Target, 6-carboxy-5,6,7,8-tetrahydropterin synthase from a Planctomycetota bacterium: MEAHRARLQPGSGPAVAGTAERGRLPLRGILRRRRLNTVYIGRLYRFNAGHRLYRPDRDAEWNLKVFGKCSYEGGHGHNYDLEVVIRGNPDPVTGQVISPELLDSIVRDKVIEPIDHRNLNEILESGSAPPPTTEVLIADIWSRLADSIPPPASLQLLRILETEKNLFEYSGPV

Starting design, a 67-residue minibinder: MGEVERQKVTVEGDTAILEVYYKDGTYVILFFDFSKMSEEEIEKSLKFYNVNMTYEELKEIYDKYSN

The predicted pose of the binder on its target:
Amino acid sequence: MEAHRARLQPGSGPAVAGTAERGRLPLRGILRRRRLNTVYIGRLYRFNAGHRLYRPDRDAEWNLKVFGKCSYEGGHGHNYDLEVVIRGNPDPVTGQVISPELLDSIVRDKVIEPIDHRNLNEILESGSAPPPTTEVLIADIWSRLADSIPPPASLQLLRILETEKNLFEYSGPV
Amino acid sequence: MGEVERQKVTVEGDTAILEVYYKDGTYVILFFDFSKMSEEEIEKSLKFYNVNMTYEELKEIYDKYSN
């Protein structure tokens, strides 16, 4: 068992690209006076997807300068670790916020099955959309899950770790 | 909830914050406000989430770090 006095960092903003340790707590929910019986439940998922970061309205030299090797024709793949955090109050009869099985089925149907082993350029409605960066992906995943979590539980935040190096966190639109 | 793999307690003000990590990859975060919650309420929550800690153990940690 580990115990210490700590102050958690605020984390309520849009997705932030960068290197971070896994499993950081949602700082906003911890730093505020919390309501009795609020519980956070987090589960981890993994998937693989490919993408190419490029602007089709720019030439190859521009794309290489801006996106580097990520612009190469054919694209490339990443392993993604997805953390899904649900917030709620335990049901007074069952004690559950959401069953892990139900959460898994929702994430599988809305996120994993459509995305795993796919090309993000094909899945994310691209056209004039920005290139399918991990920031774009995490916001897309939010939109797939947010209304699928049965009330009174709700989606609290998402974290994505890209190829074990780049952590992204998203708490929904402002 | 499944079998607990590890847990972490952080004391902040009147609140003990428990992170409980299960072997199946699930985790929960529990907030125990010692200024408002009874021993019975805390014990029920510890039992329901299969936390590997008694109320007495949690209280001892809280008392040590609450100042």

The site centred on the target strand running from Asn37 to Arg43. The binder's third strand lay alongside it, with Tyr27 and Ile29 forming backbone hydrogen bonds to target Gly42 and Tyr40. Phe48, on the binder's first helix, rested on a target loop at Gly95 and Gln96.

All structures and binding outcomes here were computed, not measured. Each variant carried binder mutations made on the template, the best design up to that point.

## Variant 1: I29V/F32Y/D33W

On the third strand, Ile29 had packed against target Leu25 and Tyr40, Asp33 had grazed target Leu36, and Phe32 had no steady partner. The mutations were predicted to impair binding. No reliable pose emerged, leaving the cause open.

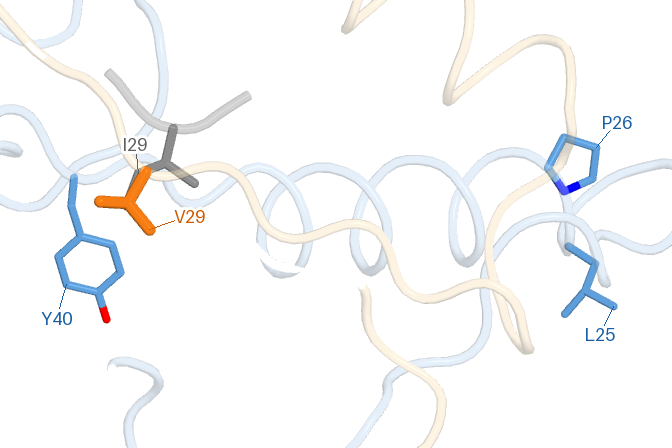
I29V near target Leu25 and Tyr40, with the old side chain gray, the new one orange and target residues blue. In every panel, a dashed line is a polar contact in that particular model; the text goes by what most predictions agree on, which may be fewer bonds.

## Variant 2: V9I/V28P/F31E

Val28 had touched target Ile41, and Phe31 target Ile30, Arg34 and Tyr40, while first-strand Val9 made no lasting contact. Predicted binding was severely impaired, and the binder could not be placed with confidence. Proline was the likeliest culprit, since it lacks an amide hydrogen and distorts strands.

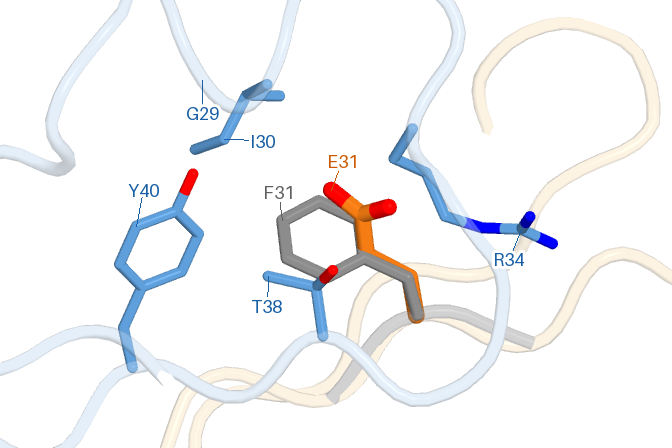
F31E laid onto the template's pose, near target Ile30, Arg34 and Tyr40.

## Variant 3: T10I/S66R

Thr10, on the first strand, had brushed target His4, and Ser66, in the tail, had no regular partner. Predicted binding was essentially unchanged. The pose shifted and binder Ile29 reached target Leu27, but Ile10 only skimmed target His4 and Leu31, and Arg66 stayed free.

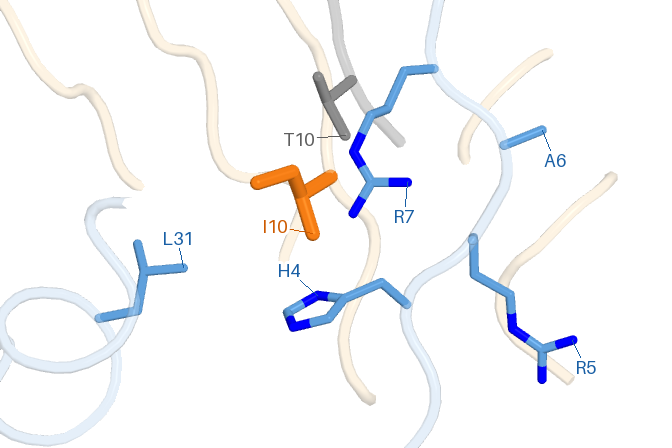
T10I beside target His4 and Leu31.

## Variant 4: T15V/T26S

Second-strand Thr15 had grazed target Arg34, and third-strand Thr26 had hydrogen-bonded to target Arg43. The pair made little difference to predicted binding. Val15 lost contact and Ser26 kept only packing, perhaps offset by a new backbone bond between binder Phe31 and target Thr38.

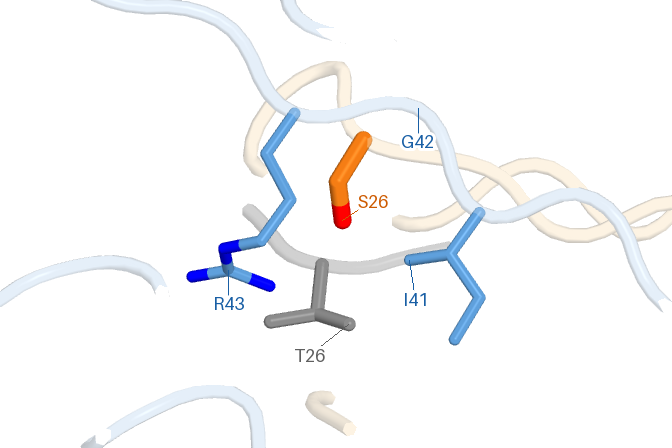
T26S beside target Arg43.

## Variant 5: T26I/Y27A/D33Y

Tyr27 had lain against target Gly42 and hydrogen-bonded to target Glu83, while Thr26 and Asp33 met target Arg43 and, lightly, Leu36. These mutations were predicted to impair binding greatly. There was no dependable pose, but losing the tyrosine's ring and hydroxyl was a plausible cause.

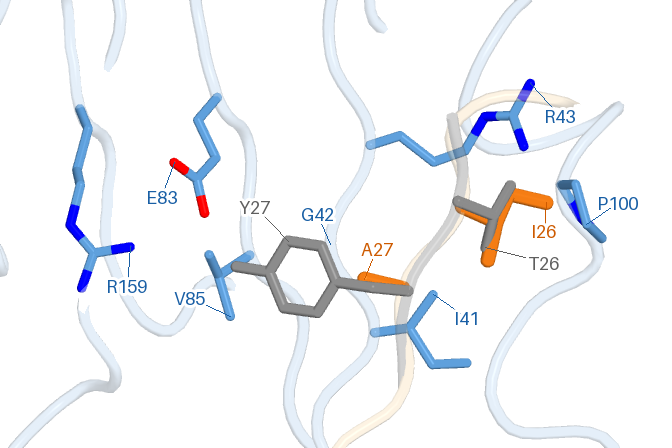
Y27A/T26I laid onto the template's pose, near target Gly42, Arg43 and Glu83.

## Variant 6: T26S/F31E/M37V

Thr26 had bonded to target Arg43, Phe31 had sat among target Ile30, Arg34 and Tyr40, and loop residue Met37 had covered target Leu36. The combination was predicted to improve binding and became the template.

In a shifted pose, Ser26 kept the hydrogen bond, Glu31 paired its backbone with target Thr38, and Val37 packed against target Asn37. On the binder's first helix, Lys44 bonded to the backbone of target Pro92, and Tyr49 met target Ile41. Better seating of this helix may have helped, though no mutation could be credited alone. F31E was evidently tolerable here, strengthening the case against proline in variant 2.

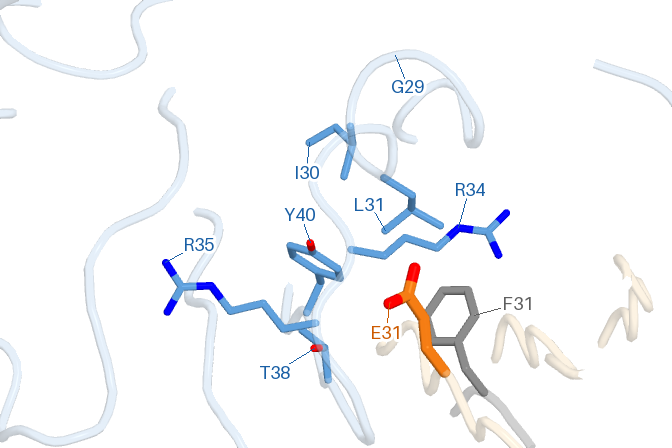
F31E near target Arg34, Thr38 and Tyr40.

## Variant 7: V11I/E12R/Y49H

On the first strand, Val11 had skimmed target Ala6 and Glu12 had formed a salt bridge with target Arg28. Tyr49 had packed against target Val39 and Ile41 and bonded to the backbone of target Val97. The changes impaired predicted binding. Ile11 and Arg12 found no steady partners, and His49 made only glancing contacts. Either the charge reversal or the smaller ring could have been responsible.

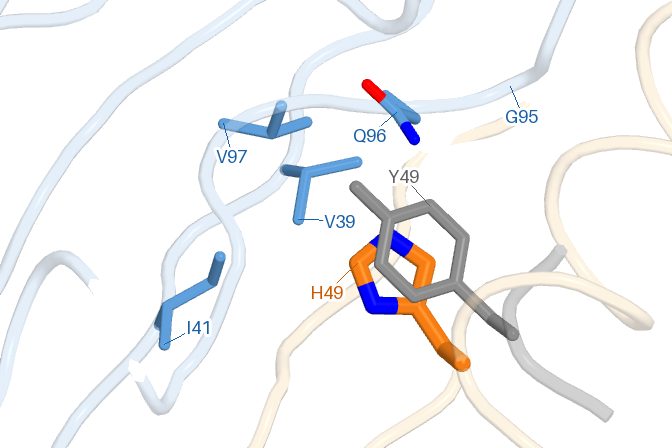
Y49H near target Val39, Ile41 and Val97.

## Variant 8: L30I/V37N

Third-strand Leu30 had rested on target Val39, and Val37 on target Asn37. Predicted binding stayed about level. Binder Ile30 preserved the hydrophobic contact, which may have sufficed, although the binder's loop loosened and its Tyr49 left target Ile41.

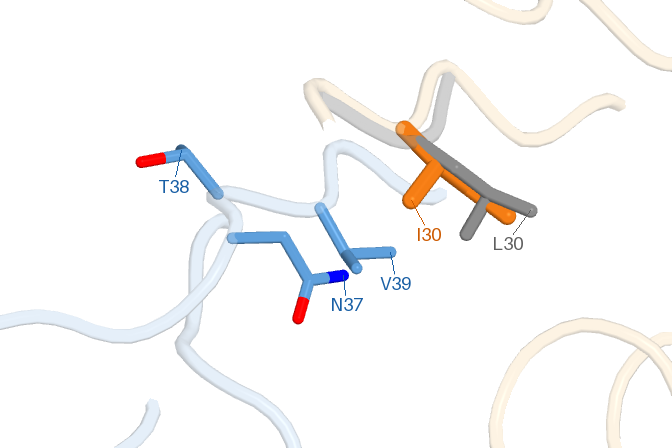
L30I near target Val39, with the old binder laid onto the new pose.

## Variant 9: E5D/Q7N

First-strand Glu5 and Gln7 had only brushed target Pro14 and Leu8. No appreciable change in binding was predicted. Asp5 gained a salt bridge to target Arg24, Asn7 lost contact, and packing grew around target Leu27 and Leu31. The contacts did not explain the lack of benefit.

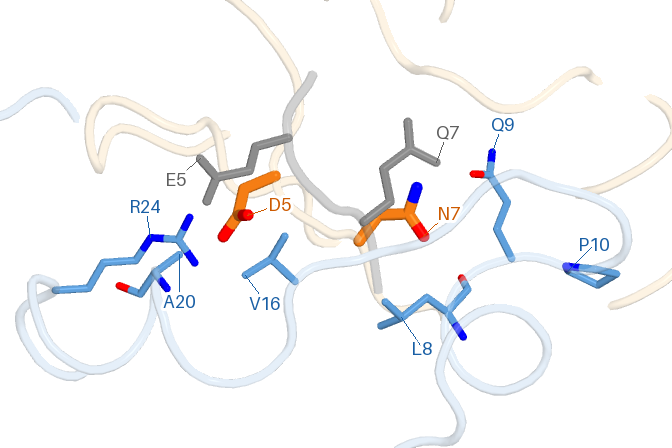
Q7N/E5D near target Leu8 and Arg24.

## Variant 10: E19Q/Y27H/Y49N

Second-strand Glu19 had formed a salt bridge with target Arg24. Tyr27 had engaged target Gly42 and Glu83, and Tyr49 target Val39, Ile41 and Val97. A large impairment of binding was predicted, with no trustworthy pose. Removing a charge and two tyrosines probably weakened several anchors at once.

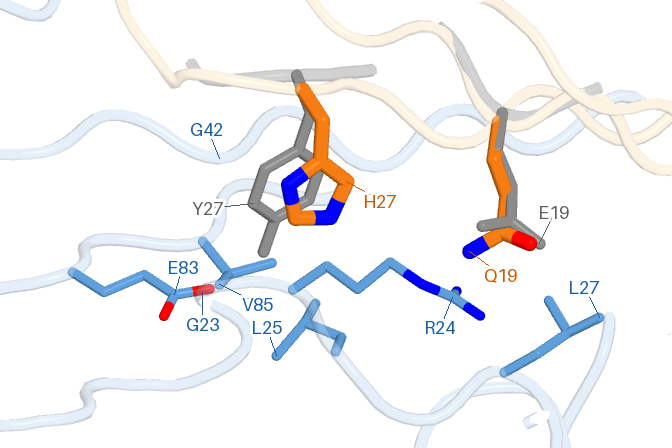
Y27H/E19Q laid onto the template's pose, near target Arg24, Gly42 and Glu83.

## Variant 11: Q7I/E19L

Gln7 had lightly touched target Leu8, while Glu19 had paired with target Arg24. The substitutions were predicted to impair binding. Ile7 remained peripheral, Leu19 packed against target Leu27, and binder Lys44 lost its bond to target Pro92. The added hydrophobic contact apparently did not repay the lost polar ones.

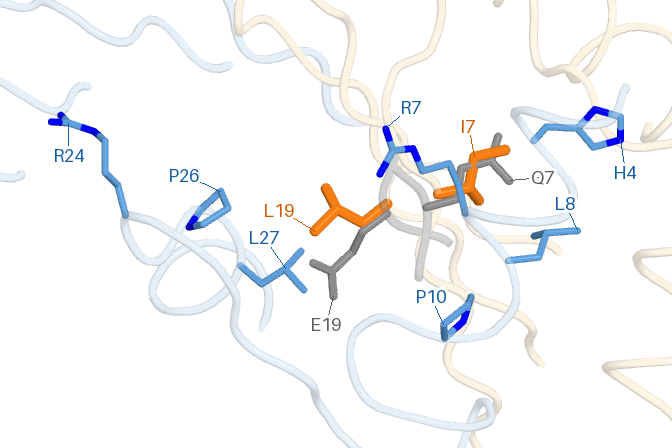
Q7I/E19L near target Leu8, Arg24 and Leu27.

## Variant 12: E12D/Y21W

Glu12 had paired with target Arg28, and second-strand Tyr21 had hydrogen-bonded to target Arg24. Modelled binding held roughly steady. Asp12 and Trp21 merely grazed target Glu2 and Leu27, so both old interactions seemed dispensable. This made the lost salt bridge a weaker explanation for variant 7.

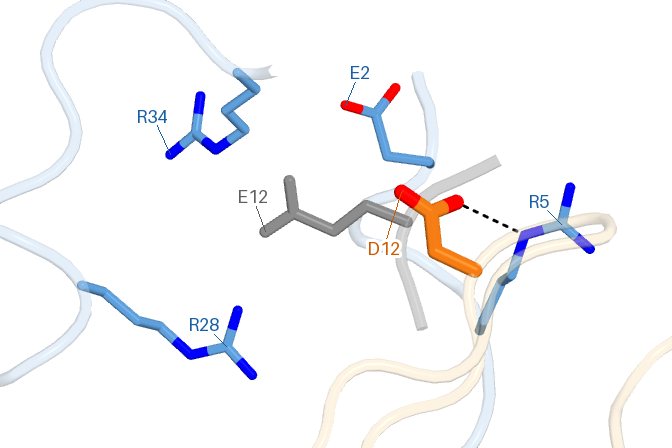
E12D near target Glu2 and Arg28.

## Variant 13: Q7R/E31A/Y65N

Glu31 had shared a backbone bond with target Thr38, while Gln7 and second-helix Tyr65 had skimmed target Leu8 and Arg5. Binding was predicted to be impaired. Arg7 and Asn65 had no steady contacts, Ala31 lost the backbone bond, and the contacts gained in variant 6 with target Asn37, Pro92 and Ile41 disappeared. Alanine can form the same backbone bond, so its loss probably reflected the shifted pose.

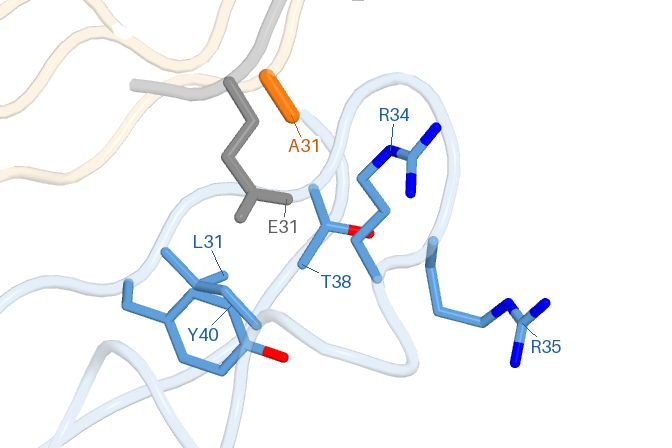
E31A near target Arg35, Thr38 and Tyr40.

## Variant 14: M1W/V37S

The binder's terminal Met1 had lain on target Pro100, and its Val37 on target Asn37. The prediction for binding scarcely moved. Trp1 added packing against target Ile41, and Ser37 hydrogen-bonded to target Asn37. Binder Tyr49 traded target Ile41 for a bond to the backbone of target Gly95, so gains and losses may have cancelled.

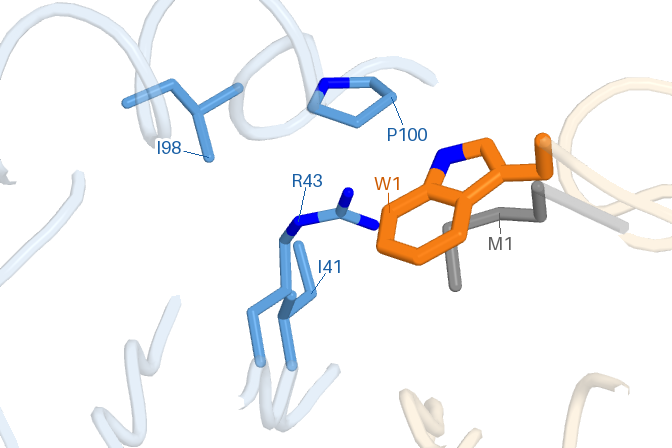
M1W near target Ile41 and Pro100.

## Variant 15: K8W/Y49S

First-strand Lys8 had just reached target Leu8, and Tyr49 had contacted target Val39, Ile41 and Val97. The pair was predicted to impair binding sharply, and no credible pose resulted. All three variants replacing Tyr49 had now fared worse, suggesting that its long aromatic side chain mattered, although it was never mutated alone.

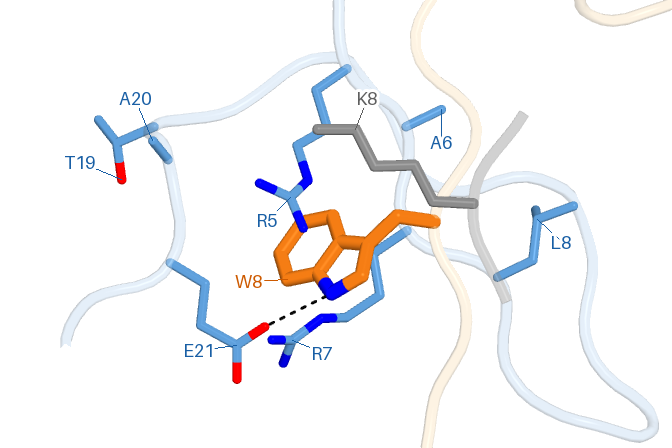
K8W near target Leu8 and Glu21.

## Variant 16: L30M/S45T

Leu30 had packed against target Val39, while first-helix Ser45 had only brushed target Asn37, Pro90 and Gly95. Predicted binding improved, making this the template.

Met30 stayed on target Val39, and Thr45 packed against target Pro90 and bonded to the backbone of target Gly95. As the pose shifted, binder Phe48 reached target Ser99, and binder Tyr49 gave up target Val39 but bonded to the backbone of target Ile98. Threonine's extra methyl may have settled the helix against this loop, though methionine could also have contributed.

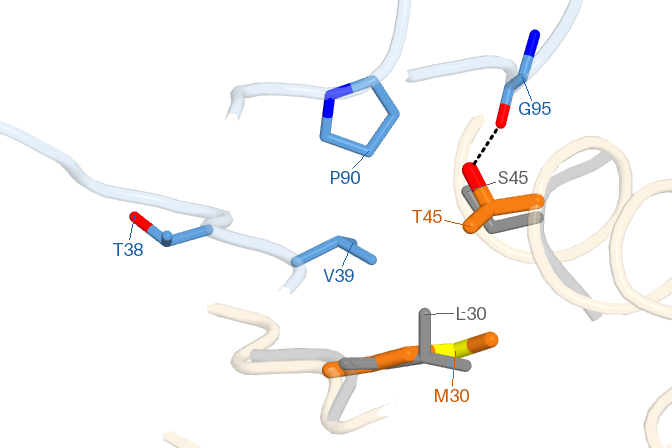
S45T/L30M near target Val39, Pro90 and Gly95, with the old binder laid onto the new pose.

## Variant 17: E31F/K44N

Glu31 had paired with target Thr38 and leaned on target Tyr40, while Lys44 had bonded to the backbones of target Pro92 and Val93. These mutations were predicted to improve binding and were kept.

Phe31 formed backbone bonds with target Asn37 and Thr38 and packed against target Thr38 and Tyr40. Asn44 preserved the lysine's contacts. Binder Asp33 gained target Leu36, and binder Ile29 exchanged packing against target Tyr40 for target Leu27. Since variant 6 had improved while removing Phe31, the ring's value may have depended on the pose, or the accompanying mutations may have driven the gains.

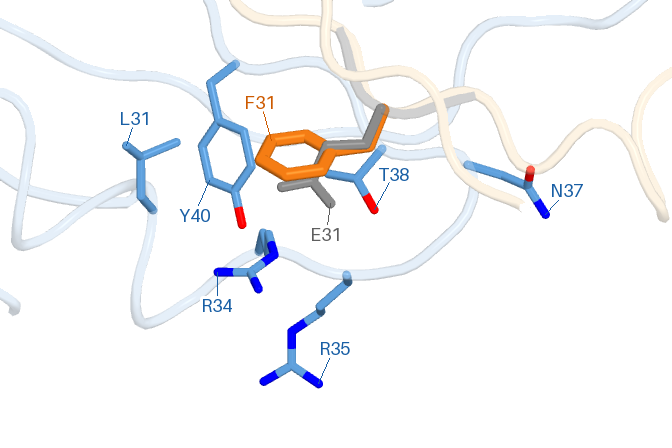
E31F near target Asn37, Thr38 and Tyr40, with the old binder laid onto the new pose.

## The final design

Variant 17 was best overall. It differed from the start by T26S/L30M/M37V/K44N/S45T and had greatly improved predicted binding, with a confidently modelled interface.

Final sequence: MGEVERQKVTVEGDTAILEVYYKDGSYVIMFFDFSKVSEEEIENTLKFYNVNMTYEELKEIYDKYSN

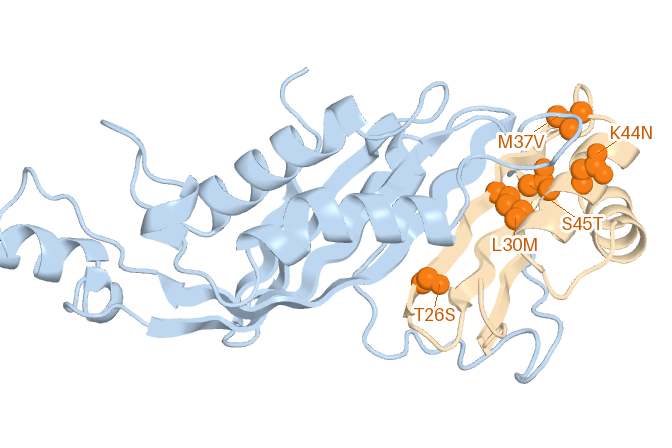
The final complex, with the target pale blue, the binder pale orange and side chains differing from the start as orange spheres.

## What the target wanted

The predictions favored a binder strand paired with the target's backbone from Asn37 to Gly42. Along that binder strand, Asp24 and a small hydroxyl residue at 26 met target Arg43, Tyr27 reached target Glu83, and hydrophobic residues at 29 and 30 covered target Leu27, Ile30 and Val39. Position 31 accepted glutamate or phenylalanine, the latter in the best design.

They also favored a helix seated on the target loop from Pro90 to Ser99, with a hydrogen-bond donor at binder position 44, threonine at 45, phenylalanine at 48 and tyrosine at 49. Binder position 37 was more forgiving.

The changes to avoid, all inferred from combined mutations, were proline in the pairing strand, smaller replacements for Tyr27 or Tyr49 and, less certainly, loss of the charge at Glu19, alanine at 31 or a bulky aromatic at 33.